Substitutions in an antibody Fv against a Penicillium PEBP-like protein

The target is a PEBP-like protein from Penicillium, possibly a single domain of it: MGILDYIQYGLGRALYPVRGHDSRQIIHHPAFKDVSAPNMLIEAPECGPSGSMMLPKHSGRGEDLLPELRWMPPESNEPVKEYVLICEDIDIPLPLVIHHGLFWAIPPSVTSAVPANVAAKPDVANQRRTDAGWRFIPNPMGTSYGGPAPPFGHGPHRYVFTIIALNDTLQFSEPEKASKDDIKNAMVGKVIGWGQWIGVFERIWGA

The starting Fv, with its heavy chain (HC) and light chain (LC) each numbered sequentially: VH: EVQLVQSGAEVKKPGASVKVSCKASGFNISYFKMHWVRQRPGQGLEWIGWIQNFEGEQMFDPKFQGKARITVDASISTAYLELSRLRSDDTAVYYCSRNTLSYWGQGTLVTVSS VL: AVVMTQTPLSLPVTLGQPASISCKSSQSLLSSDGYNELNWFQQRPGQSPKRLIYLGSDRVSGVPDRFSGSGSGTDFTLKISRVEAEDLGVYYCWQDFQEPYTFGQGTKLEIK

All structures and binding effects described here are predictions, and none has been measured.

1. What happens when HC F32L puts an aliphatic side chain into CDR-H1? The substitution is computed to be unfavorable. HC Phe32 packs against Met141 in a target loop, whereas leucine keeps no steady contact with the target. Aromatic rings pair well with methionine's flexible, sulfur-containing side chain, and the smaller leucine probably cannot supply the same surface. A new salt bridge between HC Glu55 and target Arg203 does not make up the difference, so the starting design remains the current lead.

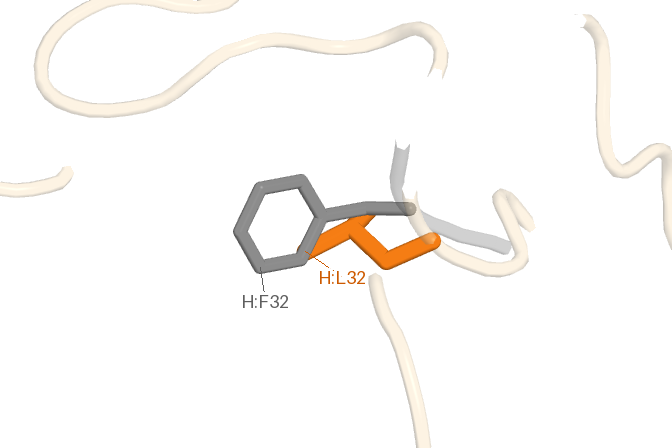
HC F32L, with the old binder laid onto the new pose and no target residue near enough to draw; close-ups show the old side chain in gray, the new one in orange and target residues in blue. In every panel, a dashed line is a polar contact in that particular model; some don't hold up in repeat predictions, and the text doesn't count them.

2. How does the design respond to LC F97M in CDR-L3? The effect is computed to be neutral. LC Phe97 only grazes target Met1, and methionine in its place finds no lasting partner. The ring seems to contribute little to the interface, so little is lost with it. The current lead keeps Phe97.

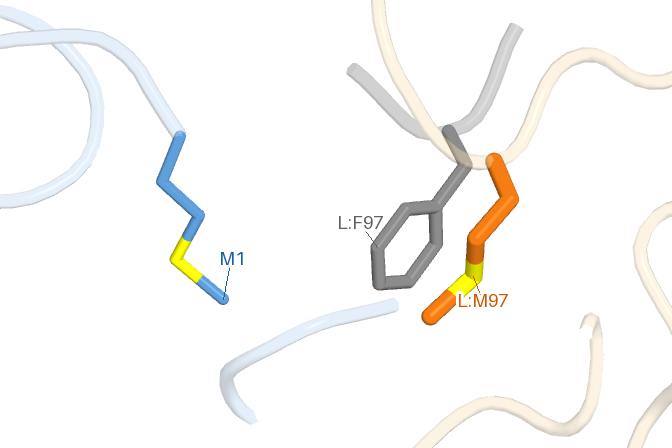
LC F97M beside target Met1.

3. What follows from HC E55Y, which trades an acid for an aromatic ring in CDR-H2? This variant is computed to be favorable. HC Glu55 has no steady target contact in the current lead, but tyrosine packs against target Pro150 and Pro151, whose rings make good partners for an aromatic face. The pose also shifts. HC Glu57 leaves target Leu4 for a salt bridge with Arg203, which now lies near the like charge of HC Lys33, and HC Glu1 loses its backbone hydrogen bond to target Ala120 while gaining contact with Pro122. The new packing is a likely source of the gain, though the rearrangement may share in it. This variant becomes the current lead.

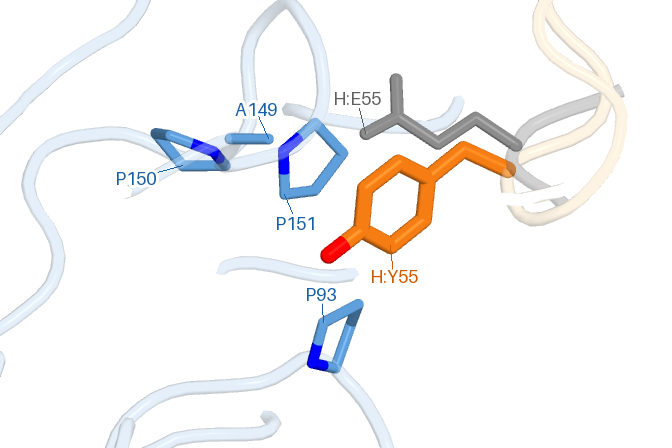
HC E55Y with target Pro93, Ala149, Pro150 and Pro151, the old binder laid onto the new pose.

4. What does the smaller ring of LC Y35H do in CDR-L1? The change is computed to be unfavorable. LC Tyr35 rests against Pro56 in a target helix, while histidine lies against target Arg61 instead. Across the interface, HC Tyr55 loses both prolines and HC Glu57 loses its salt bridge to target Arg203. The larger ring may be needed to reach Pro56 and steady the whole pose. Tyr35 stays.

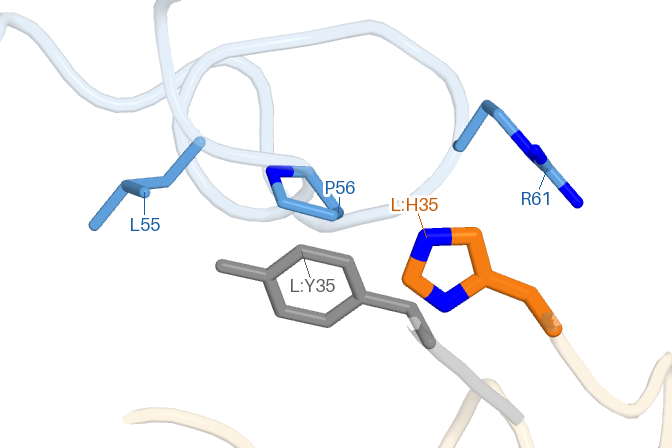
LC Y35H with target Leu55, Pro56 and Arg61.

5. What is the effect of adding a methyl group through LC S31T in CDR-L1? It is computed to make no appreciable difference. Threonine retains the hydrogen bond that serine makes to target Arg61 and adds packing against Ile204. Meanwhile, HC Tyr31 loses contact with target Pro140, and HC Tyr55 with Pro150. The small gain and losses may cancel, and the current lead is unchanged.

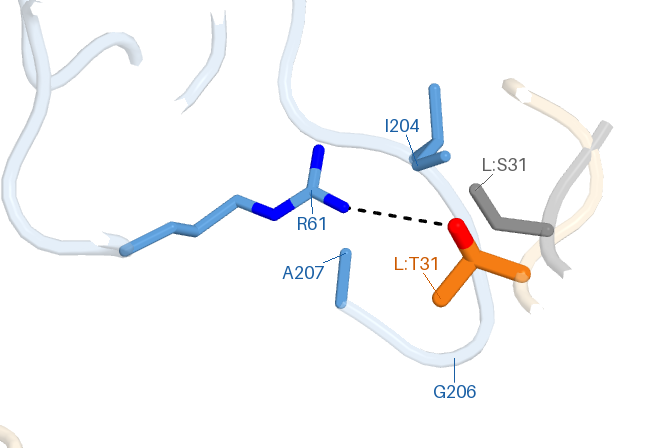
LC S31T with target Arg61, Ile204, Gly206 and Ala207.

6. How does a long, charged side chain fare at the same position, in LC S31K? This substitution is computed to be neutral as well. The hydrogen bond to target Arg61 disappears, but lysine packs against Ile204 and donates a hydrogen bond to the backbone of Trp205. With serine, threonine and lysine faring alike, the position appears to accept several ways of meeting the target's loops. The current lead keeps serine.

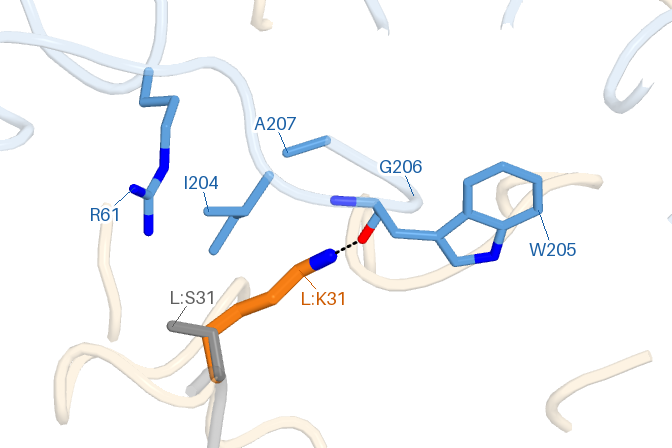
LC S31K with target Arg61, Ile204, Trp205, Gly206 and Ala207.

7. What comes of giving the CDR-L3 ring a hydroxyl with LC F97Y? The computed effect is negligible. In the current lead, LC Phe97 just brushes target Gly206, and tyrosine brushes Gly206 and Ala207 without forming a hydrogen bond. Together with the methionine variant, this suggests that the target makes little use of this side chain. The substitution is not kept.

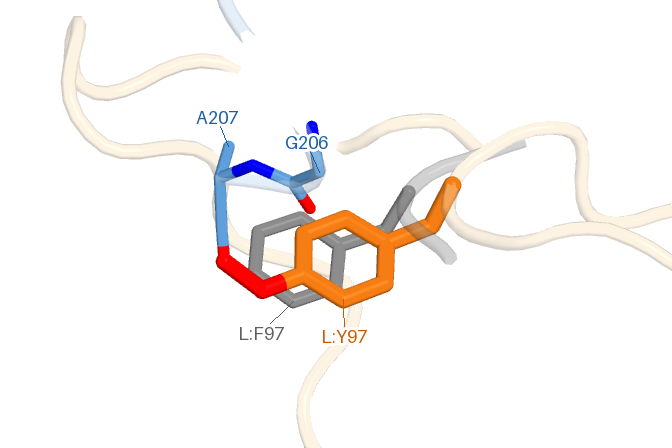
LC F97Y with target Gly206 and Ala207.

8. What happens with LC Y54T, in the framework just before CDR-L2? The variant is computed to be strongly unfavorable. LC Tyr54 packs against target Lys57, Gly62 and Glu63 and also hydrogen-bonds to Glu63. With threonine, the complex can no longer be modelled with confidence, so there are no new contacts to interpret. Threonine has a hydroxyl too, but it presumably lacks both the reach and the broad surface that this site requires. The current lead retains Tyr54.

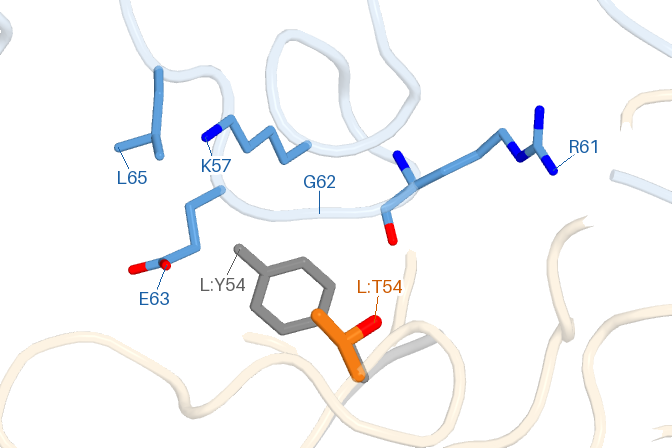
LC Y54T with target Lys57, Arg61, Gly62, Glu63 and Leu65, the variant laid onto the earlier design's pose.

9. What results from combining HC Y31S in CDR-H1 with LC S31T and LC S32G in CDR-L1? Together they are computed to be favorable. HC Tyr31 packs on target Pro140 and Met141, and serine keeps only Met141. LC Thr31 merely grazes target Arg61, where serine makes a hydrogen bond, and LC Gly32 skims Gly206 and Ala207, where serine skims Ile204.

These local contacts hardly explain a gain, but the pose shifts. HC Lys33 leaves the like-charged target Arg203 and packs on Leu4, HC Trp50 meets Ile3, and HC Glu1 regains its backbone bond to Ala120. Lost are the contact of HC Glu1 with target Pro122 and a hydrogen bond from HC Asn28 to the Pro140 backbone. Smaller side chains may let the Fv settle against the target's N-terminal helix. LC S31T alone is neutral, and the other two are not tested separately, so none can take the credit. All three enter the current lead.

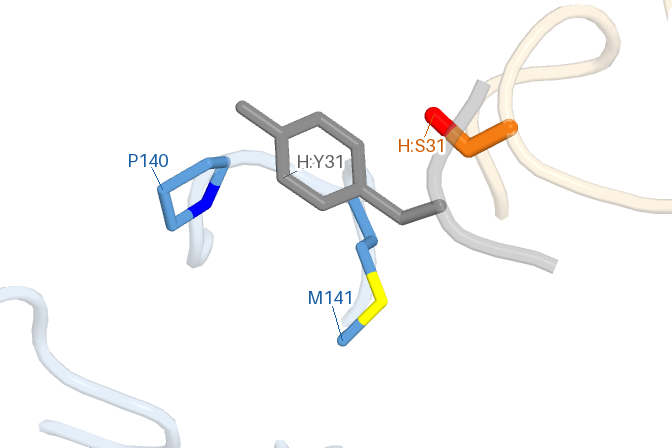
HC Y31S with target Pro140 and Met141.

10. How does the more polar ring of HC F27H behave in CDR-H1? It is computed to be highly unfavorable. HC Phe27 makes only glancing contact with target Met141, Gly142 and Thr143, yet the histidine variant yields no reliable model of the complex. Such light contacts do not account for so large an effect. Phenylalanine here often packs into the antibody itself, so it may support the loop that presents HC Asn28 and Phe32 to Met141. Phe27 is retained.

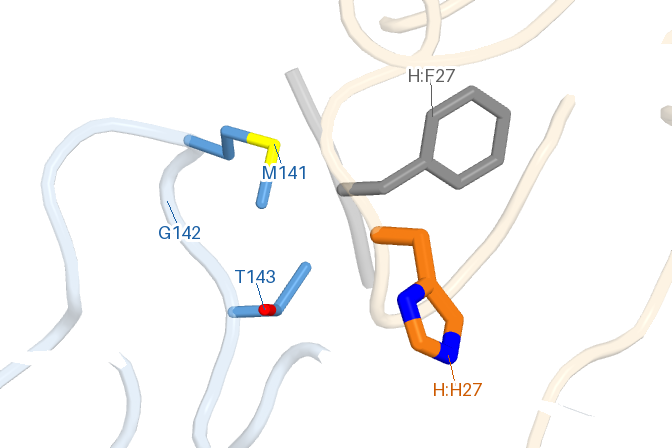
HC F27H with target Met141, Gly142 and Thr143.

11. What is the joint effect of HC Q52T in CDR-H2 and LC D58N and LC R59L in CDR-L2? The combination is computed to be strongly unfavorable. HC Gln52 packs on target Leu4, which the shorter threonine scarcely reaches. LC positions 58 and 59 only graze target Pro56 and Glu63, respectively, both before and after. LC Gly32 gains a backbone hydrogen bond with target Gly206, but HC Lys33 loses Leu4, HC Trp50 loses Ile3, and HC Tyr55 loses a hydrogen bond to Gln8. A loosened hold on the N-terminal helix is a plausible cause, although no single substitution can be blamed. None is carried forward.

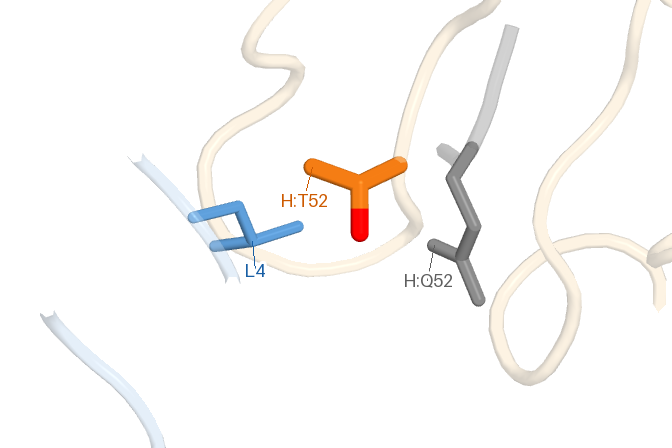
HC Q52T beside target Leu4.

12. What does the branched side chain of HC Y55I do in CDR-H2? This change is computed to be unfavorable. In the current lead's pose, HC Tyr55 lies along the target's N-terminal helix, packing on Leu4 and Ile7 and hydrogen-bonding to Gln8. Isoleucine keeps only Leu4, and HC Glu57 also loses contact with target Ile7. Since tyrosine outperforms both glutamate and isoleucine, the position seems to favor a long, broad side chain, helped in this pose by a polar tip. Tyr55 stays.

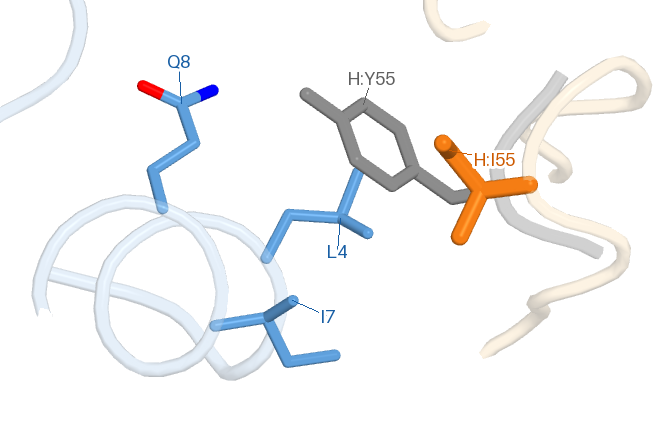
HC Y55I with target Leu4, Ile7 and Gln8.

13. How does the interface take a positive charge from HC Q52R? The substitution is computed to be very unfavorable. Glutamine's packing on target Leu4 gives way to no steady contact at all. HC Lys33 and Tyr55 lose Leu4 too, HC Trp50 loses Ile3, and LC Glu99 ends up near the like charge of target Asp5. A long, charged side chain probably fits poorly against this hydrophobic helix face and unseats its neighbors. The current lead stands.

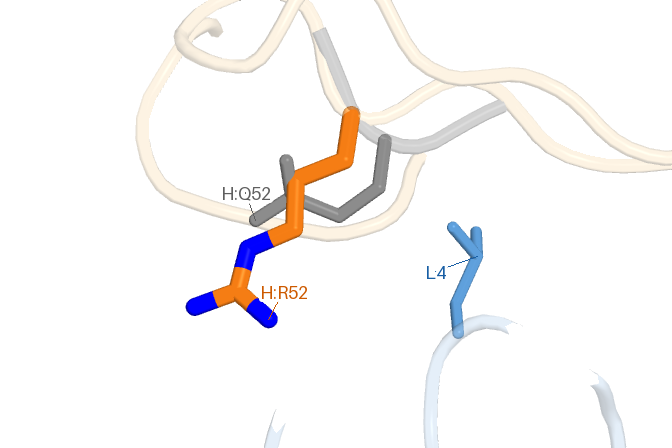
HC Q52R beside target Leu4.

14. What follows when LC L55S places a small polar residue in CDR-L2? The result is computed to be strongly unfavorable. LC Leu55 lightly touches target Pro56 and Arg61, and serine only Arg61. New packing appears, with LC Thr31 on target Met1, LC Tyr54 on Pro56 and LC Val60 on Glu63. However, LC Tyr54 loses its hydrogen bond to Glu63, and HC Tyr55 loses both Ile7 and Gln8. Leucine's own contacts are too slight to explain the drop, but its bulk may keep Tyr54, and with it the wider pose, in place. Leu55 is kept.

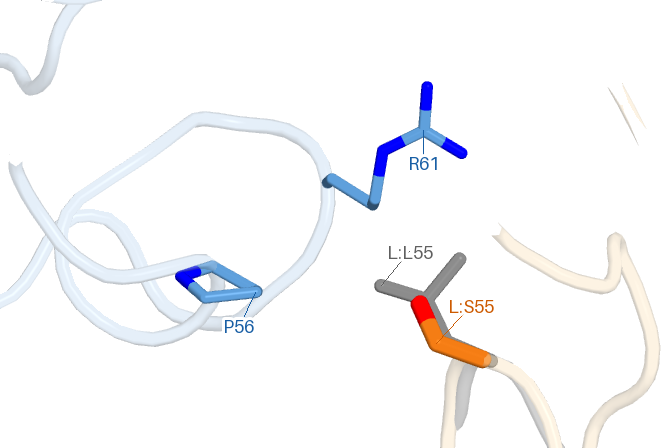
LC L55S with target Pro56 and Arg61.

15. What does the imidazole ring of HC Q52H do in CDR-H2? It is computed to be favorable. Both glutamine and histidine pack on target Leu4, so the contacts alone do not explain the gain. A compact, flat and largely uncharged ring may cover the leucine better than flexible glutamine does. That reading also fits the loss of packing with charged arginine and, less conclusively, with short threonine. This variant becomes the current lead.

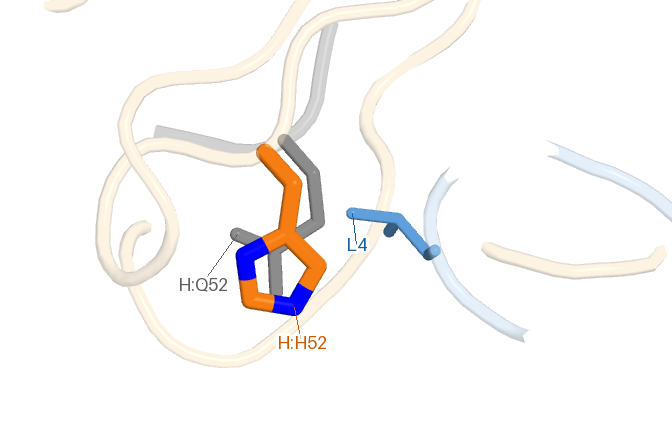
HC Q52H beside target Leu4.

The best design overall carries HC Y31S, Q52H and E55Y with LC S31T and S32G. It has a confidently modelled interface and is computed to be far more favorable than the start: VH: EVQLVQSGAEVKKPGASVKVSCKASGFNISSFKMHWVRQRPGQGLEWIGWIHNFYGEQMFDPKFQGKARITVDASISTAYLELSRLRSDDTAVYYCSRNTLSYWGQGTLVTVSS VL: AVVMTQTPLSLPVTLGQPASISCKSSQSLLTGDGYNELNWFQQRPGQSPKRLIYLGSDRVSGVPDRFSGSGSGTDFTLKISRVEAEDLGVYYCWQDFQEPYTFGQGTKLEIK

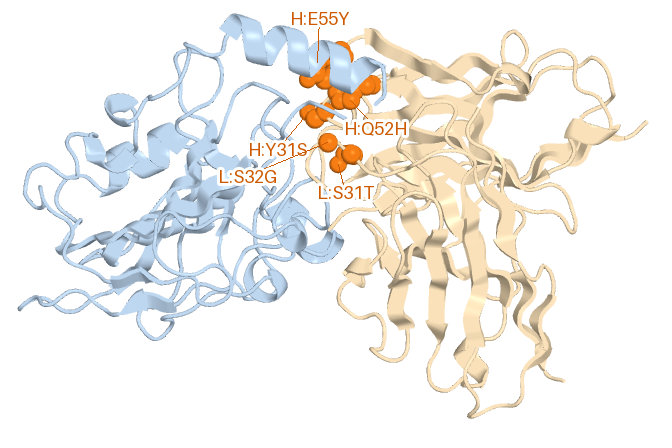
The final complex, with the target in pale blue, the binder in pale orange and the side chains that differ from the start as orange spheres.

For this target, the predictions favor a binder that covers the hydrophobic face of the N-terminal helix at Ile3, Leu4 and Ile7. Rings suit it well: HC Trp50, His52 and Tyr55 all pack there, and the tyrosine also hydrogen-bonds to target Gln8. At the target's Met141 loop, they favor an aromatic residue at HC 32, with HC Asn28 making a backbone hydrogen bond and Phe27 preserved nearby.

Along the target stretch from Pro56 to Glu63, the predictions favor tyrosines at LC 35 and 54 and the hydrophobic bulk of LC Leu55. In the final model, LC Asp33 and Glu37 also form salt bridges with target Arg61, and LC Ser61 hydrogen-bonds to Glu63, though no variant tests these. LC 31 and 97 tolerate the alternatives tried. The changes predicted to be worth avoiding are arginine at HC 52, histidine at HC 27, and smaller side chains in place of the contacting aromatics or LC Leu55.